# Nanobody designs against an integron-associated effector binding protein

The target was an integron-associated effector binding protein domain-containing protein from Fulvivirgaceae.

Target sequence (possibly a single domain): MEKITVQTPIQLVAKQVKTFPAGIGETFDHLANVLPHSMSRAYYGISWMEGEDIIYYAAAQQQHSEEIDQFALEPWTIESGDYLSITVLNWRSKTDSIKDVFHDLMQDKRIDDTKPCVEWYVSDYKMLCMIKLRDQ

Starting nanobody (numbered sequentially, like the target): QVQLQESGGGLVQAGGSLRLSCAASGYTFSKLDMGWYRQAPGKEREFVAAIDSRGSTNYADSVKGRFTISRDNAKNTVYLQMNSLKPEDTAVYYCAAQLPSKGLEMYWGQGTQVTVSS

All structures and effects described here were predicted, and none rests on measurement.

## CDR3 at target Asp29

The first mutant, p.Gly103Met, replaced a CDR3 glycine whose backbone hydrogen-bonded to target Asp29. Its predicted binding was on par with the starting design, which remained the baseline. Met103 kept that bond, reached target Phe28 and added a backbone bond to target Arg92, all without evident benefit.

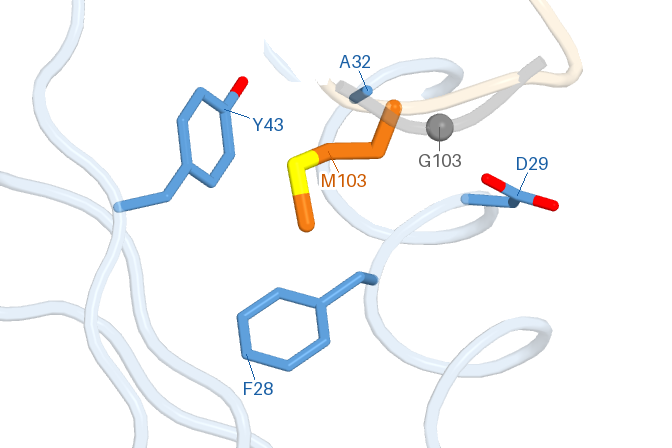
The p.Gly103Met swap near target Phe28, Asp29, Ala32 and Tyr43, with the old side chain in gray, the new one in orange and target residues in blue. These views use one predicted model apiece and draw its polar contacts as dashes; the text follows the consensus of the predictions, so the two can differ.

The same glycine was exchanged in p.Gly103Ala. This variant was predicted to bind more strongly, and it became the baseline. Ala103 kept the backbone bond and rested against target Phe28, while binder Ser101 engaged target Asn33 and binder Lys102 formed a salt bridge with target Asp29. A methyl group may have steadied the loop without the bulk of methionine.

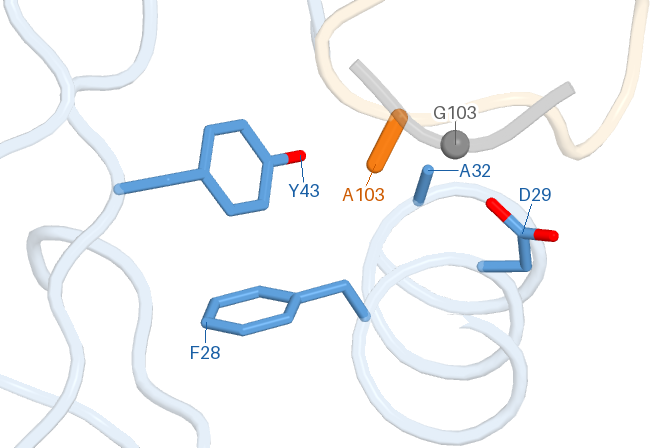
The p.Gly103Ala swap with target Phe28, Asp29, Ala32 and Tyr43.

## The CDR loops at target Asn33, His37 and Met39

In p.Gly35Val/p.Ser101Gln, the CDR1 glycine had only grazed target Met39, whereas the CDR3 serine had lain against target Asn33 and hydrogen-bonded to it. The predicted effect on binding was strongly unfavorable, and the baseline stood. The mutant could not be placed reliably on the target. Either larger side chain might have crowded its surroundings.

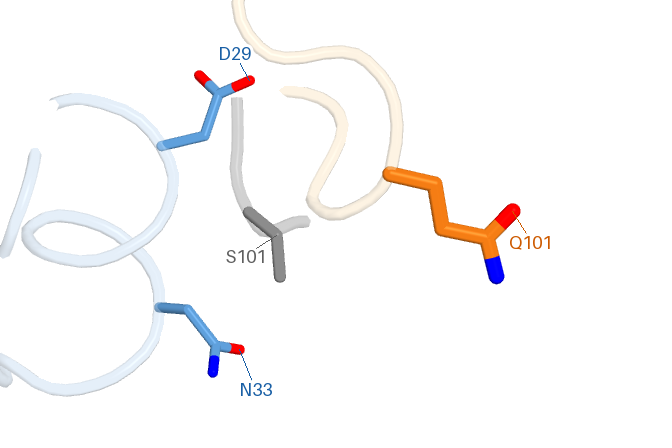
The p.Ser101Gln swap, overlaid on the earlier pose, with target Asp29 and Asn33.

The p.Asp33Phe swap altered a CDR1 residue in contact with target Met39. The mutant was expected to bind about as avidly as the baseline and was not retained. Phe33 also met target Met39, but binder Ser101 lost target Asn33, and binder Leu104 lost its backbone bond to target Arg92. These losses may have offset a better hydrophobic match.

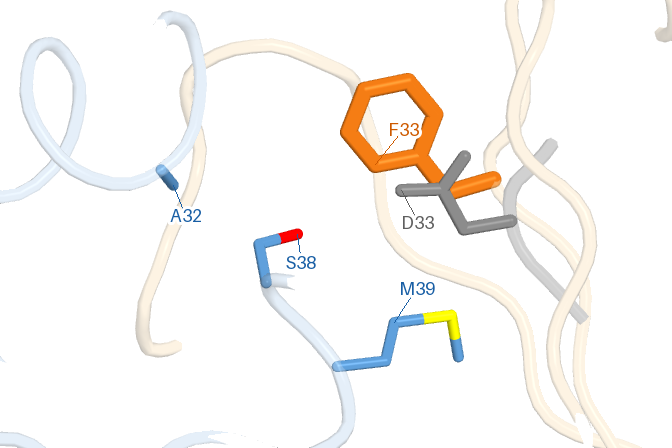
The p.Asp33Phe swap with target Ala32, Ser38 and Met39.

The p.Asn58Leu/p.Ala103Tyr mutant changed a CDR2 asparagine that touched target His37 and hydrogen-bonded to target Ser40, along with the alanine beside target Phe28 and Asp29. In silico, affinity fell far below the baseline, and both swaps were dropped. No dependable pose emerged. Leucine cannot make the asparagine's side-chain hydrogen bond, and tyrosine may have been too bulky, but their effects were not separated.

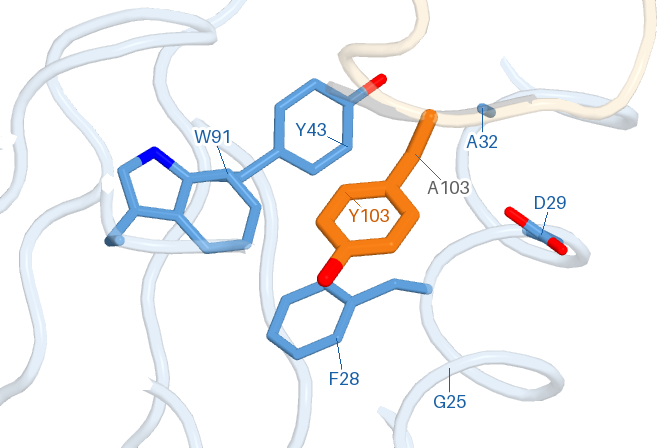
The p.Ala103Tyr swap with target residues including Gly25, Phe28, Asp29 and Tyr43.

Two CDR3 residues changed in p.Gln98Arg/p.Lys102Arg. The glutamine had hydrogen-bonded to target Ser38 and touched target Met39, and the lysine had paired with target Asp29. Predicted binding was much stronger, making this the new baseline. Arg98 preserved the glutamine's contacts and extended to target Ala32, while Arg102 held target Asp29 through its backbone instead of a salt bridge. Binder Pro100 and Met106 gained backbone bonds to target Asn33 and Asp124, respectively, although binder Ser101 left target Asn33 and binder Ala103 shifted from target Phe28 to Asp29. The loop appeared better seated, but neither arginine could be credited alone.

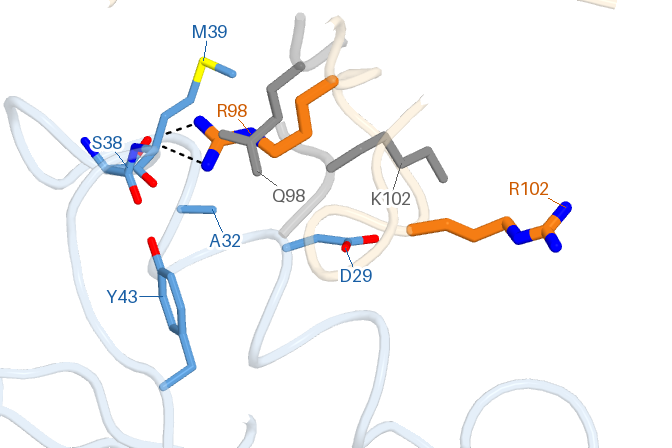
The p.Gln98Arg/p.Lys102Arg swaps with target Asp29, Ala32, Ser38, Met39 and Tyr43.

The p.Asp33Phe/p.Ser101Asp/p.Glu105Arg mutant replaced binder residues that touched target Met39, skimmed target Asp29 and leaned on target Arg92, respectively. It was predicted to bind more strongly, and all three swaps entered the baseline. Each new residue kept its predecessor's partner. Binder Ala103 moved toward target Gly25 and gained a backbone bond to target Arg92, while binder Leu104 gained one to target Asp29 and withdrew from target Trp91 and Tyr121. Charge pairing did not explain the gain, since each charged newcomer faced a like charge. A loop adjustment may have contributed.

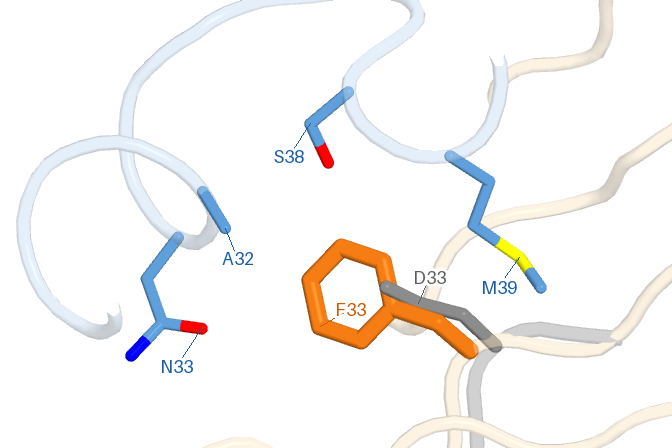
The p.Asp33Phe swap with target Ala32, Asn33, Ser38 and Met39.

## CDR3 around target Phe28 and Tyr43

The p.Leu104Phe swap replaced a leucine that nestled against target Phe28 and Tyr43, its backbone bonded to target Asp29. The computed effect on binding was highly unfavorable, so leucine stayed. Phe104 reached further, to target Trp91 and Tyr121, and its backbone bond switched to target Arg92. Despite some gains elsewhere, binder Pro100 and Arg102 lost their backbone bonds to target Asn33 and Asp29, and binder Ala103 left target Gly25. The larger ring presumably displaced the loop.

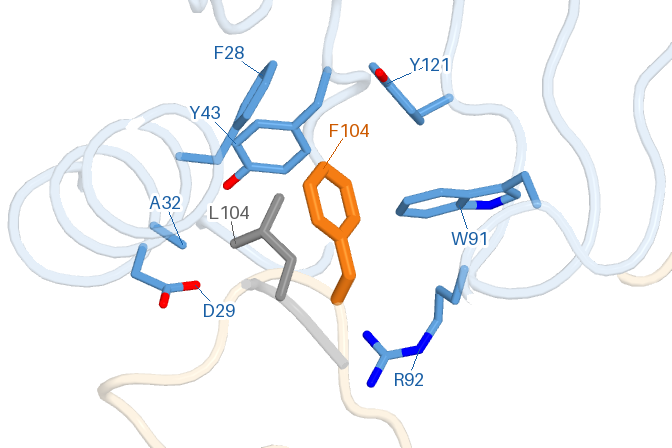
The p.Leu104Phe swap with target residues including Phe28, Tyr43, Trp91 and Tyr121.

The p.Leu104Gly swap removed the same side chain altogether. This mutant was expected to bind far less avidly than the baseline and was set aside. Its position on the target was uncertain. Together with the phenylalanine result, this suggested a hydrophobic site that needed filling by a side chain of about leucine's size.

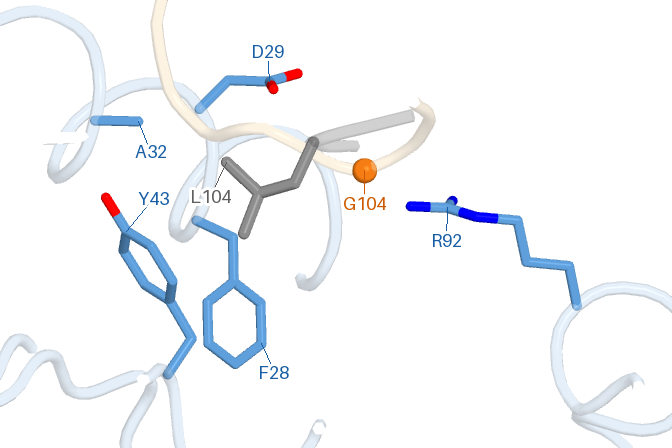
The p.Leu104Gly swap, overlaid on the earlier pose, with target Phe28, Asp29, Ala32, Tyr43 and Arg92.

In p.Leu99Pro, the original leucine had made only marginal contact with target Asp29. Affinity improved in silico, and the proline joined the baseline. Pro99 had no persistent target contact, so contacts did not explain the gain. Proline restricts the backbone and, next to binder Pro100, may have held CDR3 in a suitable shape.

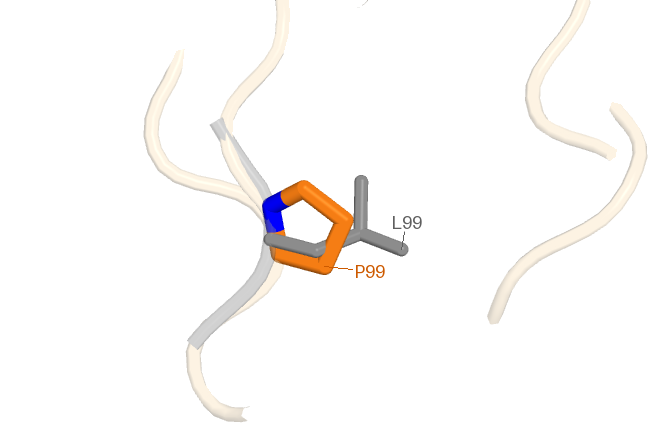
The p.Leu99Pro swap, with no target residue near enough to be drawn.

The p.Ala103Ser swap changed a residue that now lay against target Gly25, with backbone bonds to target Asp29 and Arg92. Predicted binding matched the baseline, and alanine was kept. Ser103 made the same contacts, suggesting that small size mattered more here than polarity.

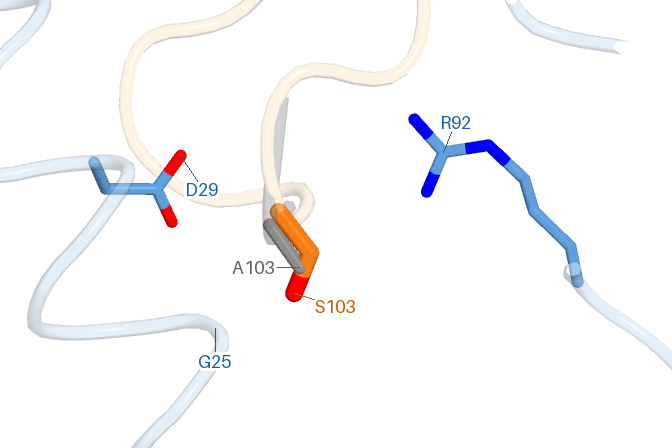
The p.Ala103Ser swap with target Gly25, Asp29 and Arg92.

In p.Pro100Lys, the proline's backbone had hydrogen-bonded to target Asn33. The variant was predicted to bind less strongly and was not carried forward. Lys100 retained the bond and added side-chain contact with the same asparagine, so the cost may have come from greater loop flexibility.

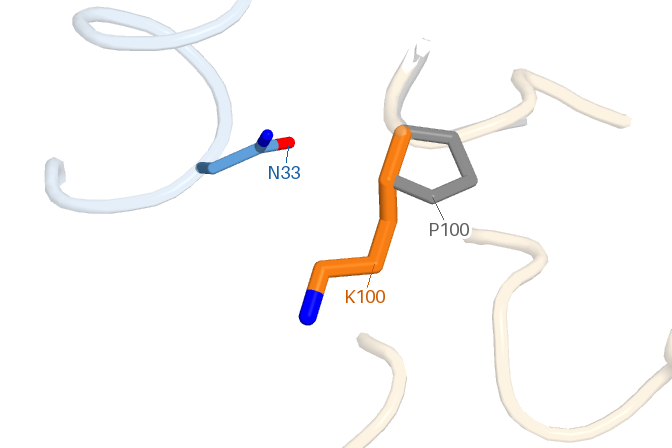
The p.Pro100Lys swap with target Asn33.

The p.Leu104Gln/p.Met106Trp mutant replaced both the leucine at target Phe28 and Tyr43 and a methionine touching target Met39 and Asp124. The modelled effect on binding was severely unfavorable, leaving the baseline unchanged. No trustworthy complex was obtained. Glutamine plausibly suited the aromatic site poorly, although tryptophan's bulk could also have been responsible.

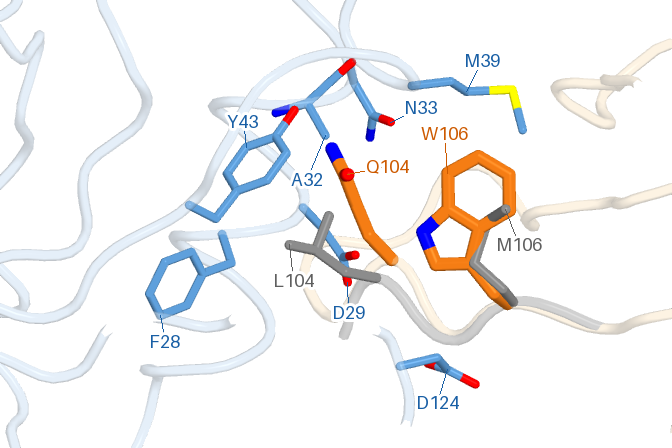
The p.Leu104Gln/p.Met106Trp swaps, overlaid on the earlier pose, with target residues including Phe28, Met39, Tyr43 and Asp124.

## Target Met39 and the neighboring helix

In p.Phe33Val/p.Ala96Ser, the phenylalanine had rested on target Met39, which the alanine only brushed. The mutant was expected to bind much less avidly than the baseline and was discarded. The nanobody adopted a different pose, in which Val33 still touched target Met39 and Ser96 had no lasting target contact. Either swap might have disturbed the fit around that methionine.

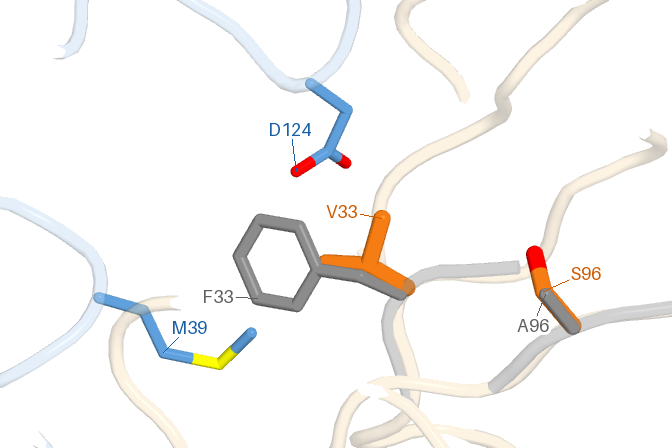
The p.Phe33Val/p.Ala96Ser swaps with target Met39 and Asp124, the old binder overlaid on the new pose.

The p.Arg54Gly/p.Leu104Asp mutant changed a CDR2 arginine that hydrogen-bonded to the backbone of target Asn33, together with the leucine at target Phe28 and Tyr43. In silico, affinity declined sharply, and the baseline was retained. The binding pose was unresolved. Burying a carboxylate among aromatic rings near target Asp29 would probably be costly, and losing the arginine's bond may have contributed.

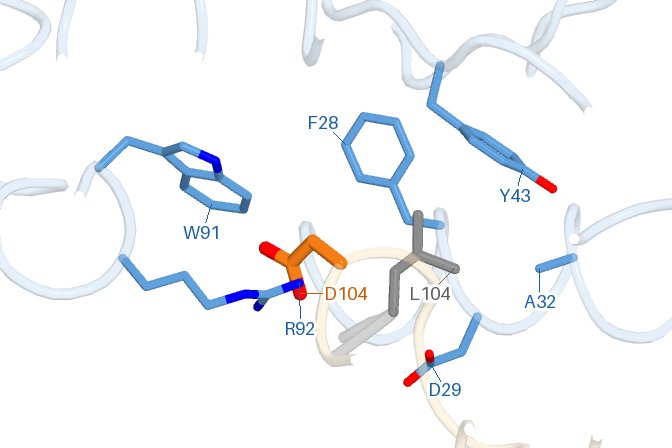
The p.Leu104Asp swap, overlaid on the earlier pose, with target residues including Phe28, Asp29 and Tyr43.

In p.Ala96Ser/p.Arg102Tyr/p.Arg105His, the alanine had lain at the edge of target Met39, Arg102 had made a backbone bond to target Asp29, and Arg105 had touched target Arg92. Predicted binding was far weaker than the baseline, and none of the swaps was kept. No credible pose was found. Both mutants carrying p.Ala96Ser thus fared badly, but that swap was never tested alone.

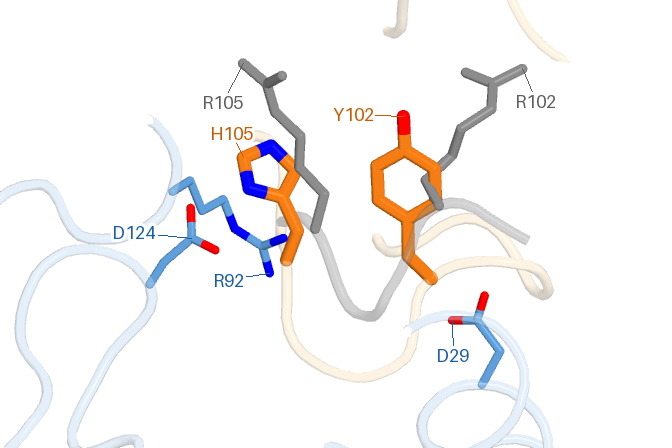
The p.Arg102Tyr/p.Arg105His swaps, overlaid on the earlier pose, with target Asp29, Arg92 and Asp124.

## The resulting complex

The best design was p.Asp33Phe/p.Gln98Arg/p.Leu99Pro/p.Ser101Asp/p.Lys102Arg/p.Gly103Ala/p.Glu105Arg. It was predicted to bind far more strongly than the starting nanobody, and its interface was modelled with confidence.

Final sequence: QVQLQESGGGLVQAGGSLRLSCAASGYTFSKLFMGWYRQAPGKEREFVAAIDSRGSTNYADSVKGRFTISRDNAKNTVYLQMNSLKPEDTAVYYCAARPPDRALRMYWGQGTQVTVSS

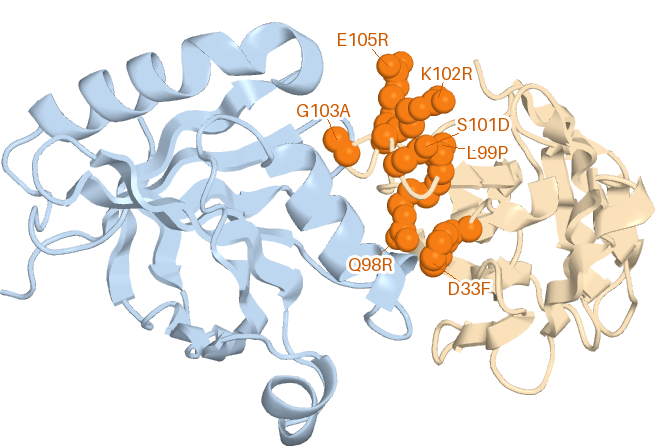
The final complex, with the target in pale blue, the binder in pale orange and side chains that differ from the start as orange spheres.

## What the target wants from a binder

The predictions favored a CDR3 loop whose backbone hydrogen-bonded to target Asp29, Asn33 and Arg92, apparently braced by prolines at binder positions 99 and 100. Binder position 104 called for leucine against target Phe28 and Tyr43. Position 103 did best with a small side chain, alanine or serine, beside target Gly25.

Target Met39 formed the other center of the interface, surrounded by binder Phe33, Ala50, Met106 and the long side chain of Arg98, which also hydrogen-bonded to target Ser38. Binder Tyr37 and Arg54 bonded to the target backbone at Met39 and Asn33, while binder Phe47 and Asn58 covered target Ser40, the asparagine also reaching target His37. Binder Phe33, Arg98, Asp101, Arg102 and Arg105 were favored only as parts of combinations.

The predictions argued against enlarging or removing the side chain at binder position 104 and against lysine in place of Pro100. Less certainly, because these swaps came with others, they disfavored polar or charged residues at 104, large aromatics at 103 or 106, and serine at 96. Extra side-chain contacts were no advantage in themselves, and they did not make up for losing the loop's backbone hydrogen bonds.